Changing a minibinder against a putative secreted protein from Myxococcota

The target was a putative secreted protein from Myxococcota, with this sequence: MRLARLARYALVPAAFALTFASGDALAKLAKGGDANVSFTATGPGGLKIVGTTSDLQVADGDKVVVTVPLKNLDTKIELRNKHMRDKYLEVDKYPDAVLTVARSEVKVPQSGEVSSEANGTMKIHGKEKNVRIKYTAKRNGDKIGVTGNVRLDIDDYGIEKPSFMGATVKRDVDVAVSFVVSDT

The starting minibinder had this sequence: MSFKEDVEEVEKIFNDPKYEKLRKENPKIFKAMKFLFKLIKKLHKKIQKLKKEGDYENAEKVRKLYIKALGKMMQHLDYLMEIEDKRKKEKKQ

This is the structural model for those sequences.
């Protein structure tokens, strides 16, 4: 058994290497710098409620997966942050917002920049919904700066509409993201 | 959260000793918030009364005033809480 393992290992690399050299040009994307995620909701009287986090993770395989941990989501008001984590997003149960996009939907510029759209699946609060993401990717060497936008409807994710003194925020939430990836 | 629970949370900023420095340093904002909070509570009672009387048209008119006053109070509250939270973070440094 052990001798057969060594023989298999030696035989496979040569054939696989030739196949590799002929076909696989796409580099894997990885996080390569700082990130910012911002949401904007509209509250009573038109009050803008803005929350941000710098926590963002990127994984690349058959699909590109962007994971945003919600534990550090910051509206600059500690009490609001607590209500968002505990009551609305239920971060102990559902710690992340996760966007999944087929790798084929992701355009990576060889130089300059590209603006495009992608279909993806957004998972928040235990619910998955199809979304259309608008993004711009700008290459600078082995770094690609990405900005993206999506409008979410919190009712789609089973999130109780935040309320205060009998008034609610609007169901639409605008999300803006900025992050850097590397394809080396 | 119920309306009553939200009222209790707002009352903490006026009464809880941990906000005393914030109150002393921002007297004009607290005066405006105190006025708005009293107004909001009165308008809420008016809305409930009109609904009990079946006067839904006037209840909606009063609710529009209520939402405007609440939005202004929340704007002041957000400003004060941001100041207080920043001060706490800077002291920990």
């Amino acid at each position: 058994m052990r001798l057969a393992r060594l023989a298999r290992y030696a035989l496979v690399p040569a054939a696989f290497a030739l196949t590799f050299a002929s076909g696989d040009a796409l580099a894997k994307l990885a996080k390569g710098g700082d990130a910012n995620v911002s949401f904007t909701a509209t509250g009573p009287g038109g009050l803008k409620i803005v929350g941000t986090t710098s926590d963002l993770q990127v994984a690349d395989g058959d699909k590109v997966v962007v994971t945003v941990p919600l534990k550090n989501l910051d509206t600059k008001i500690e009490l609001r942050n607590k209500h968002m984590r505990d009551k609305y997003l239920e971060v102990d149960k559902y710690p992340d917002a996760v966007l999944t996009v087929a790798r084929s939907e992701v355009k990576v510029p060889q130089s300059g920049e590209v603006s495009s759209e992608a279909n993806g699946t957004m998972k928040i609060h235990g619910k998955e919904k199809n979304v259309r993401i608008k993004y711009t990717a700008k290459r600078n060497g082995d770094k690609i700066g990405v900005t993206g936008n999506v409008r979410l409807d919190i009712d789609d994710y089973g999130i109780e509409k935040p309320s205060f003194m009998g008034a609610t925020v609007k169901r639409d939430v605008d999300v803006a993201v900025s992050f850097v990836v590397s394809d080396t | 959260m119920s309306f009553k629970e939200d009222v209790e949370e707002v009352e903490k900023i006026f009464n809880d000793p941990k906000y005393e420095k914030l109150r002393k340093e921002n007297p004009k904002i607290f005066k405006a918030m105190k006025f708005l909070f009293k107004l909001i509570k009165k308008l809420h009672k008016k809305i409930q009364k009109l609904k009990k009387e079946g006067d839904y048209e006037n209840a909606e008119k009063v609710r529009k005033l209520y939402i405007k006053a609440l939005g202004k109070m929340m704007q002041h509250l957000d400003y004060l809480m941001e100041i207080e939270d920043k001060r706490k973070k800077e002291k920990k440094q």

Nothing here was measured, and every structure and outcome is a prediction.

The first round, D6Y with D78S, was predicted to be very harmful. In the binder's first helix, D6 had rested against target F164 and M165 and hydrogen-bonded to the M165 backbone. In its fourth helix, D78 had formed a salt bridge with target R80. Both carboxylates were now gone, but the variant could not be placed reliably, so its contacts were unknown.

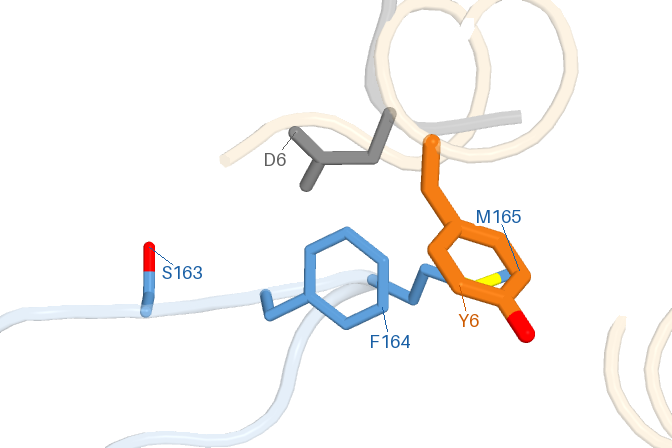
D6Y is overlaid on the earlier pose near target F164 and M165, with the old side chain gray, the new one orange and target residues blue. The close-ups each come from a single predicted structure, whose polar contacts are dashed; only those that persist from model to model count as bonds in the text.

R63I and D85A, both in the fourth helix, were predicted to be deleterious. Binder R63 had hydrogen-bonded to the backbone of target G166, and binder D85 to that of target E78. Neither new side chain could make such a bond, which probably loosened the helix at two distant points.

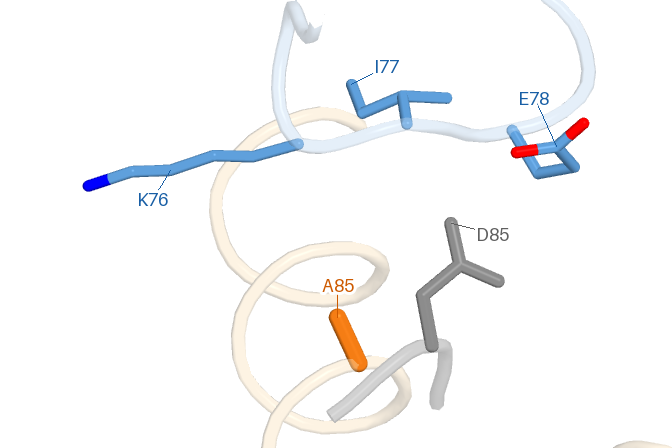
D85A is shown with target K76, I77 and E78.

Next came F30I and I40V in the third helix, a pair predicted to be helpful. Before and after, position 30 made no lasting contact and position 40 only grazed target M165. Binder L77 newly met target F164, perhaps through repacking within the binder, but the changed residues' own contacts did not explain the gain. This design became the parent, the basis for further changes.

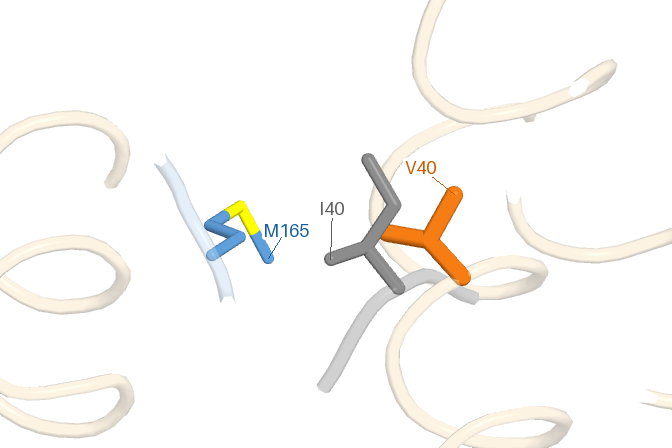
I40V is shown beside target M165.

On that parent, L70I with M74F was predicted to be harmful. Both original residues had reached from the fourth helix to target P44 and F164. Isoleucine traded target F164 for A167, while phenylalanine kept F164 but lost P44 and L47. Binder L77, D78 and M81 also lost contacts, suggesting that shape mattered here as well as hydrophobicity.

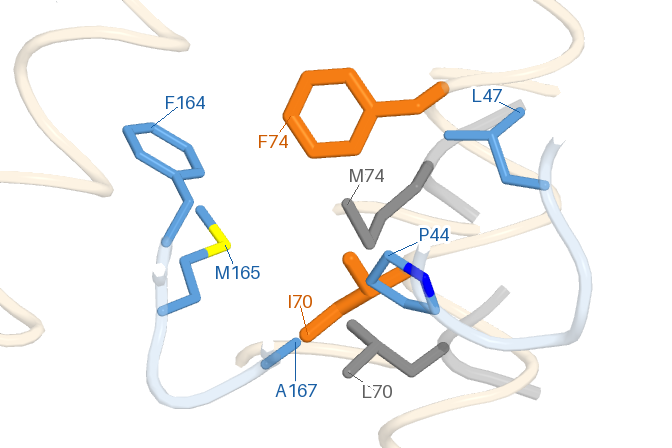
L70I and M74F appear among target P44, L47, F164, M165 and A167.

The fifth round combined V7A with E82D and was predicted to be deleterious. Binder position 7 still only brushed target M165, and the shorter acid at 82 gained a salt bridge with target K76. Losses elsewhere, including the hydrogen bond from binder D85 to target E78, may have outweighed that gain.

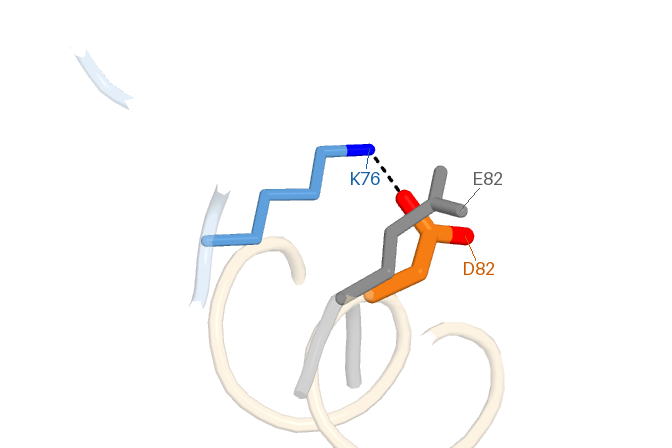
E82D appears with target K76, the old binder overlaid on the new pose.

F3I and D6W, both in the first helix, were predicted to be strongly deleterious. The original residues had both leaned on target M165. The binder now sat differently, with its I3 against target G45 and its W6 against target P44, so the pair may have removed an anchor that set its orientation.

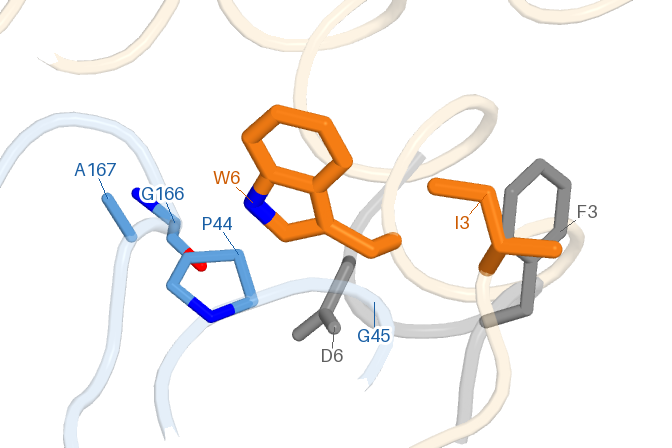
D6W and F3I appear near target P44 and G45, the old binder overlaid on the new pose.

D6S with V40F was predicted to be harmful. Neither new residue kept a steady hold on the target, the binder shifted, and its M81 and E82 left target I77 and K76. Serine can form hydrogen bonds, but may have been too short to stand in for aspartate.

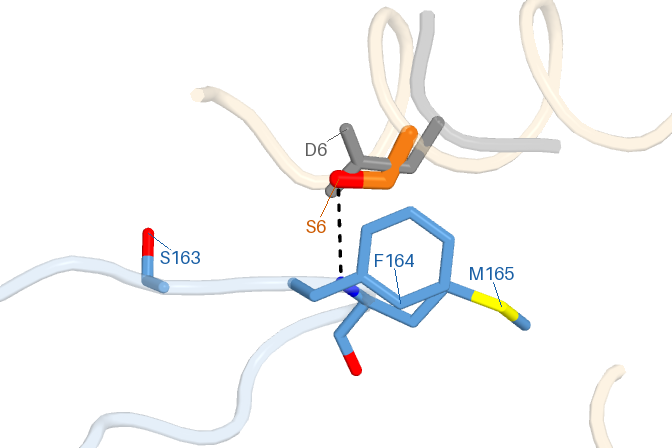
D6S is shown with target S163, F164 and M165.

Round eight paired M74F with D78E, and the result was predicted to be very harmful. Phenylalanine again lost target P44 and L47, perhaps because a rigid ring could not follow methionine's flexible path. The longer acid kept the salt bridge to target R80 but no longer lay against target I77. Preserving the charge did not preserve the fit.

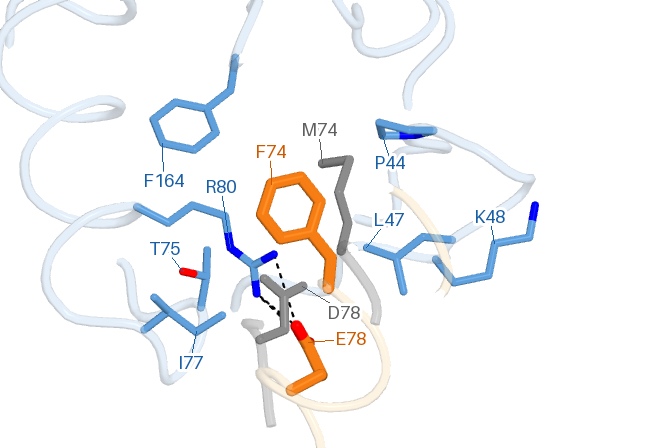
D78E and M74F appear with target P44, L47, I77, R80 and F164.

D78Y together with D85V was predicted to be highly deleterious. Tyrosine spread over target L47, I49, I77 and R80, replacing the salt bridge with a hydrogen bond. Valine gave up both the packing and the backbone hydrogen bond at target E78. That loss may have dominated, although the two effects could not be separated.

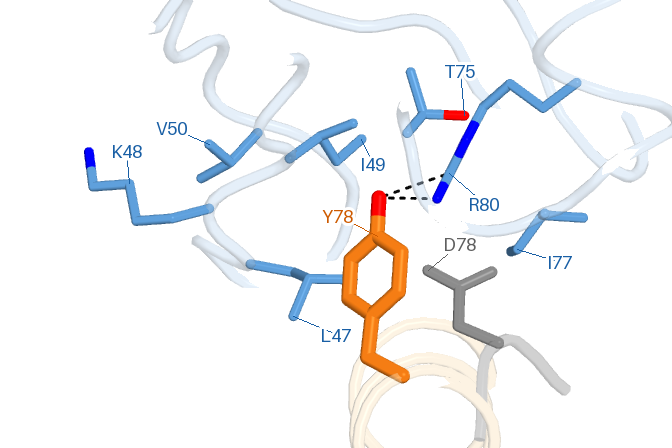
D78Y is shown among target L47, I49, I77 and R80.

In round ten, D6I and I67D were predicted to be very harmful. Isoleucine at 6 kept target F164 but lost M165 and its backbone hydrogen bond. Aspartate at 67 put a charge against the nonpolar ring of target P44, probably a poor match, and the binder shifted.

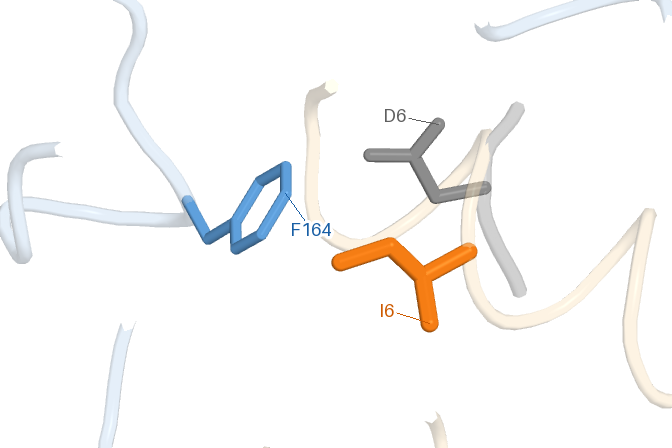
D6I appears with target F164, the old binder overlaid on the new pose.

Two histidines, Y66H and D85H, were predicted to be strongly deleterious. Binder H66 preserved tyrosine's hydrogen bond to the target M165 backbone and also touched target G166. Binder H85 found no stable partner, so losing the hold on target E78 was a plausible cause.

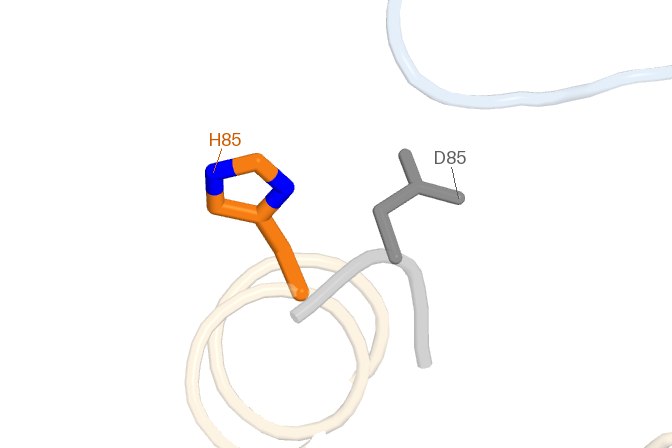
D85H is shown with the old binder overlaid on the new pose and no target residue near enough to draw.

V7N with M81A was predicted to be very harmful. Binder position 7 remained marginal, and alanine at 81 still touched target I77 while adding K76. The clearer difference lay a helical turn away, where binder D85 left target E78 and approached target D74, whose like charge may have repelled it.

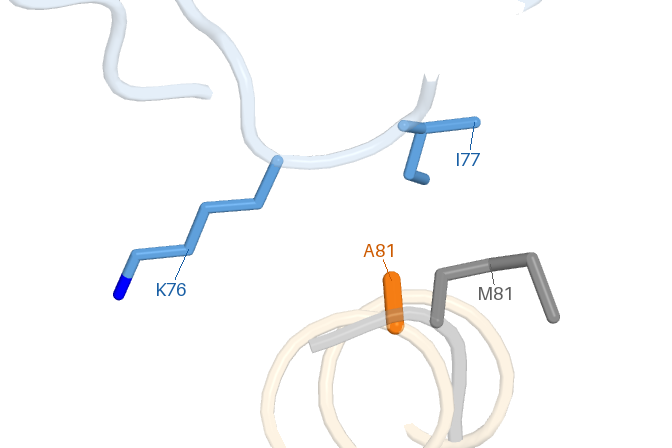
M81A appears with target K76 and I77, the old binder overlaid on the new pose.

Round thirteen, V10A with Y66G, was predicted to be highly deleterious. Alanine scarcely reached target F164, where valine had packed, and glycine lost the hydrogen bond to the target M165 backbone. Glycine may also have destabilized the fourth helix.

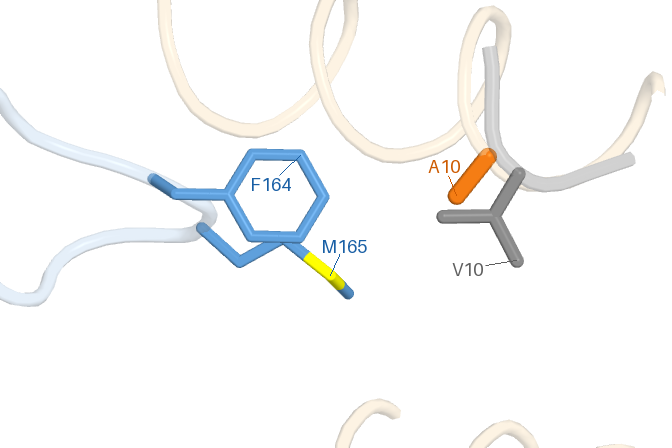
V10A is shown near target F164 and M165.

E9F and D78F together were predicted to be beneficial. In the first helix, E9 had lacked a steady partner, whereas F9 lay against target L79. Binder F78 gave up the salt bridge to target R80 but covered target L47 as well as I77. Burying these hydrophobic side chains under aromatic rings probably repaid the lost charge pair, though neither change was tested alone. Both were carried into the new parent.

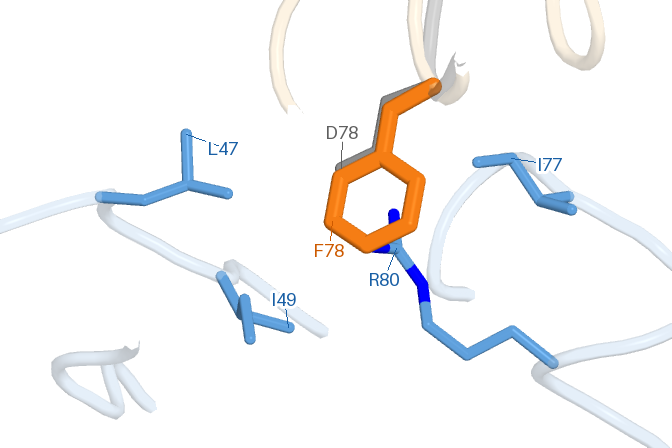
D78F is shown among target L47, I49, I77 and R80.

From there, D6I with M73H was predicted to be very harmful. Isoleucine still touched target F164 and M165 but could not bond to the backbone, hinting that packing alone was not enough at position 6. Histidine lost methionine's faint contact with the same residues, and binder V7, F9 and V10 all lost contacts.

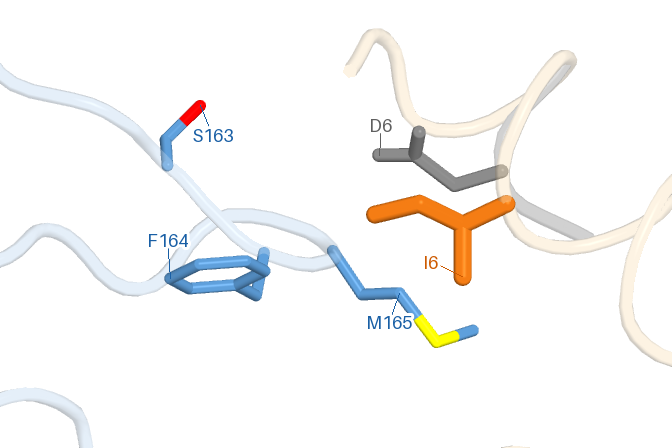
D6I is shown with target S163, F164 and M165.

M1F with Q75E was predicted to be neutral. At the binder's N-terminus, phenylalanine settled against target H83, which methionine had only skimmed, while glutamate at 75 touched target L47 as glutamine had. The added contact brought no clear advantage, and the parent was kept.

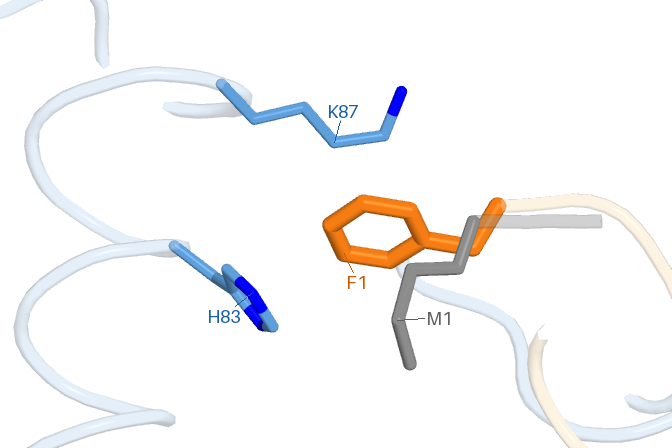
M1F is shown near target H83 and K87.

L70A and D85T were predicted to be strongly deleterious. Threonine preserved the hydrogen bond to the target E78 backbone, but alanine lost leucine's contacts with target P44 and M165, and binder R63 let go of target G166. A packing gap at position 70 seemed the likelier cause.

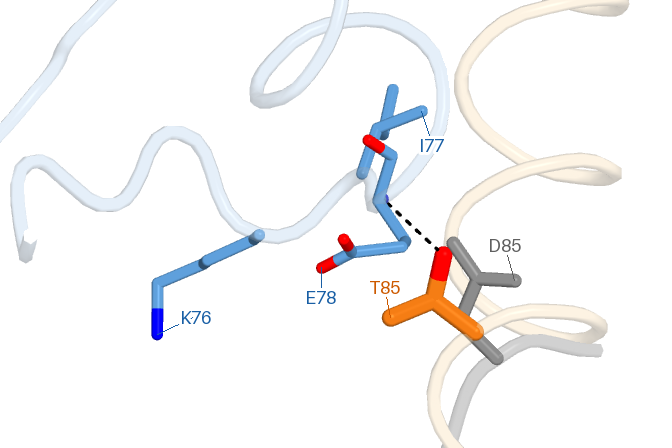
D85T is shown with target K76, I77 and E78.

F3Y with L77K was predicted to be harmless. Tyrosine kept an aromatic ring against target M165, and lysine still met target F164, presumably through its hydrocarbon stem. With the outcome about the same, neither change was carried forward.

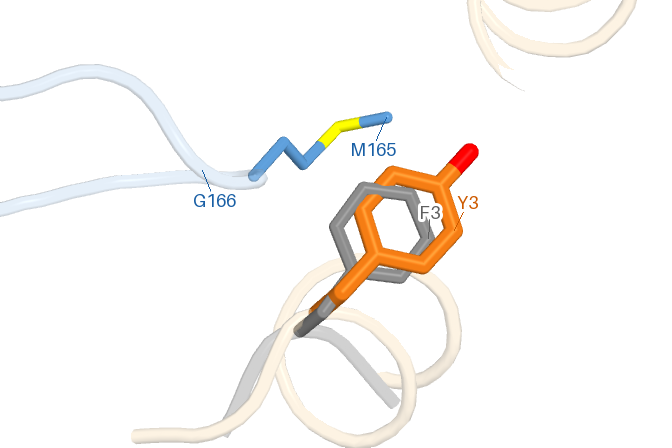
F3Y is shown near target M165 and G166.

The best design therefore came from round fourteen and carried E9F, F30I, I40V and D78F. Together these were predicted to be highly beneficial relative to the start, and the interface was modelled with confidence. Its sequence was: MSFKEDVEFVEKIFNDPKYEKLRKENPKIIKAMKFLFKLVKKLHKKIQKLKKEGDYENAEKVRKLYIKALGKMMQHLFYLMEIEDKRKKEKKQ

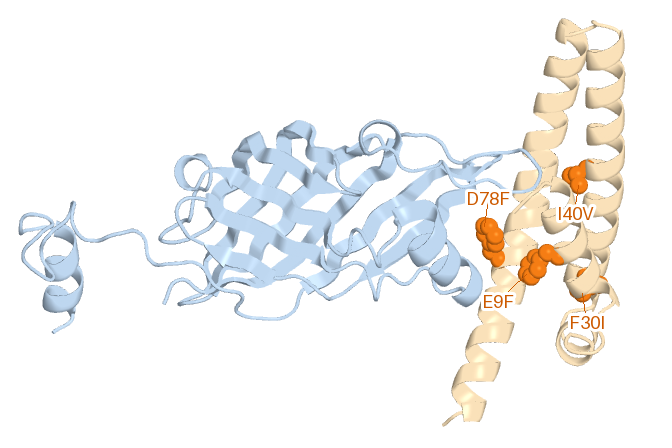
The final complex is shown with the target pale blue, the binder pale orange and the side chains that differ from the start as orange spheres.

So what did this target want? The predictions favored hydrophobic cover over its F164 and M165 loop, supplied by an aromatic ring at binder position 3, valines at 7 and 10, and leucine or lysine at 77. Binder L70 and M74 linked that loop to target P44, with I67 alongside. They also favored phenylalanines at binder positions 9 and 78, as a pair, against target L79, L47 and I77, and the smaller I30 and V40 together in the third helix.

Around that packing, the predictions favored side chains able to hydrogen-bond to the target's backbone: binder D6 and Y66 to target M165, binder R63 to target G166, and binder D85 to target E78. Every variant that replaced D6 or D85 fared worse, though always with a second change present. With the same caution, the predictions argued against shrinking binder positions 10, 66, 70 or 81, placing a charge at 67, or putting a rigid ring at 74.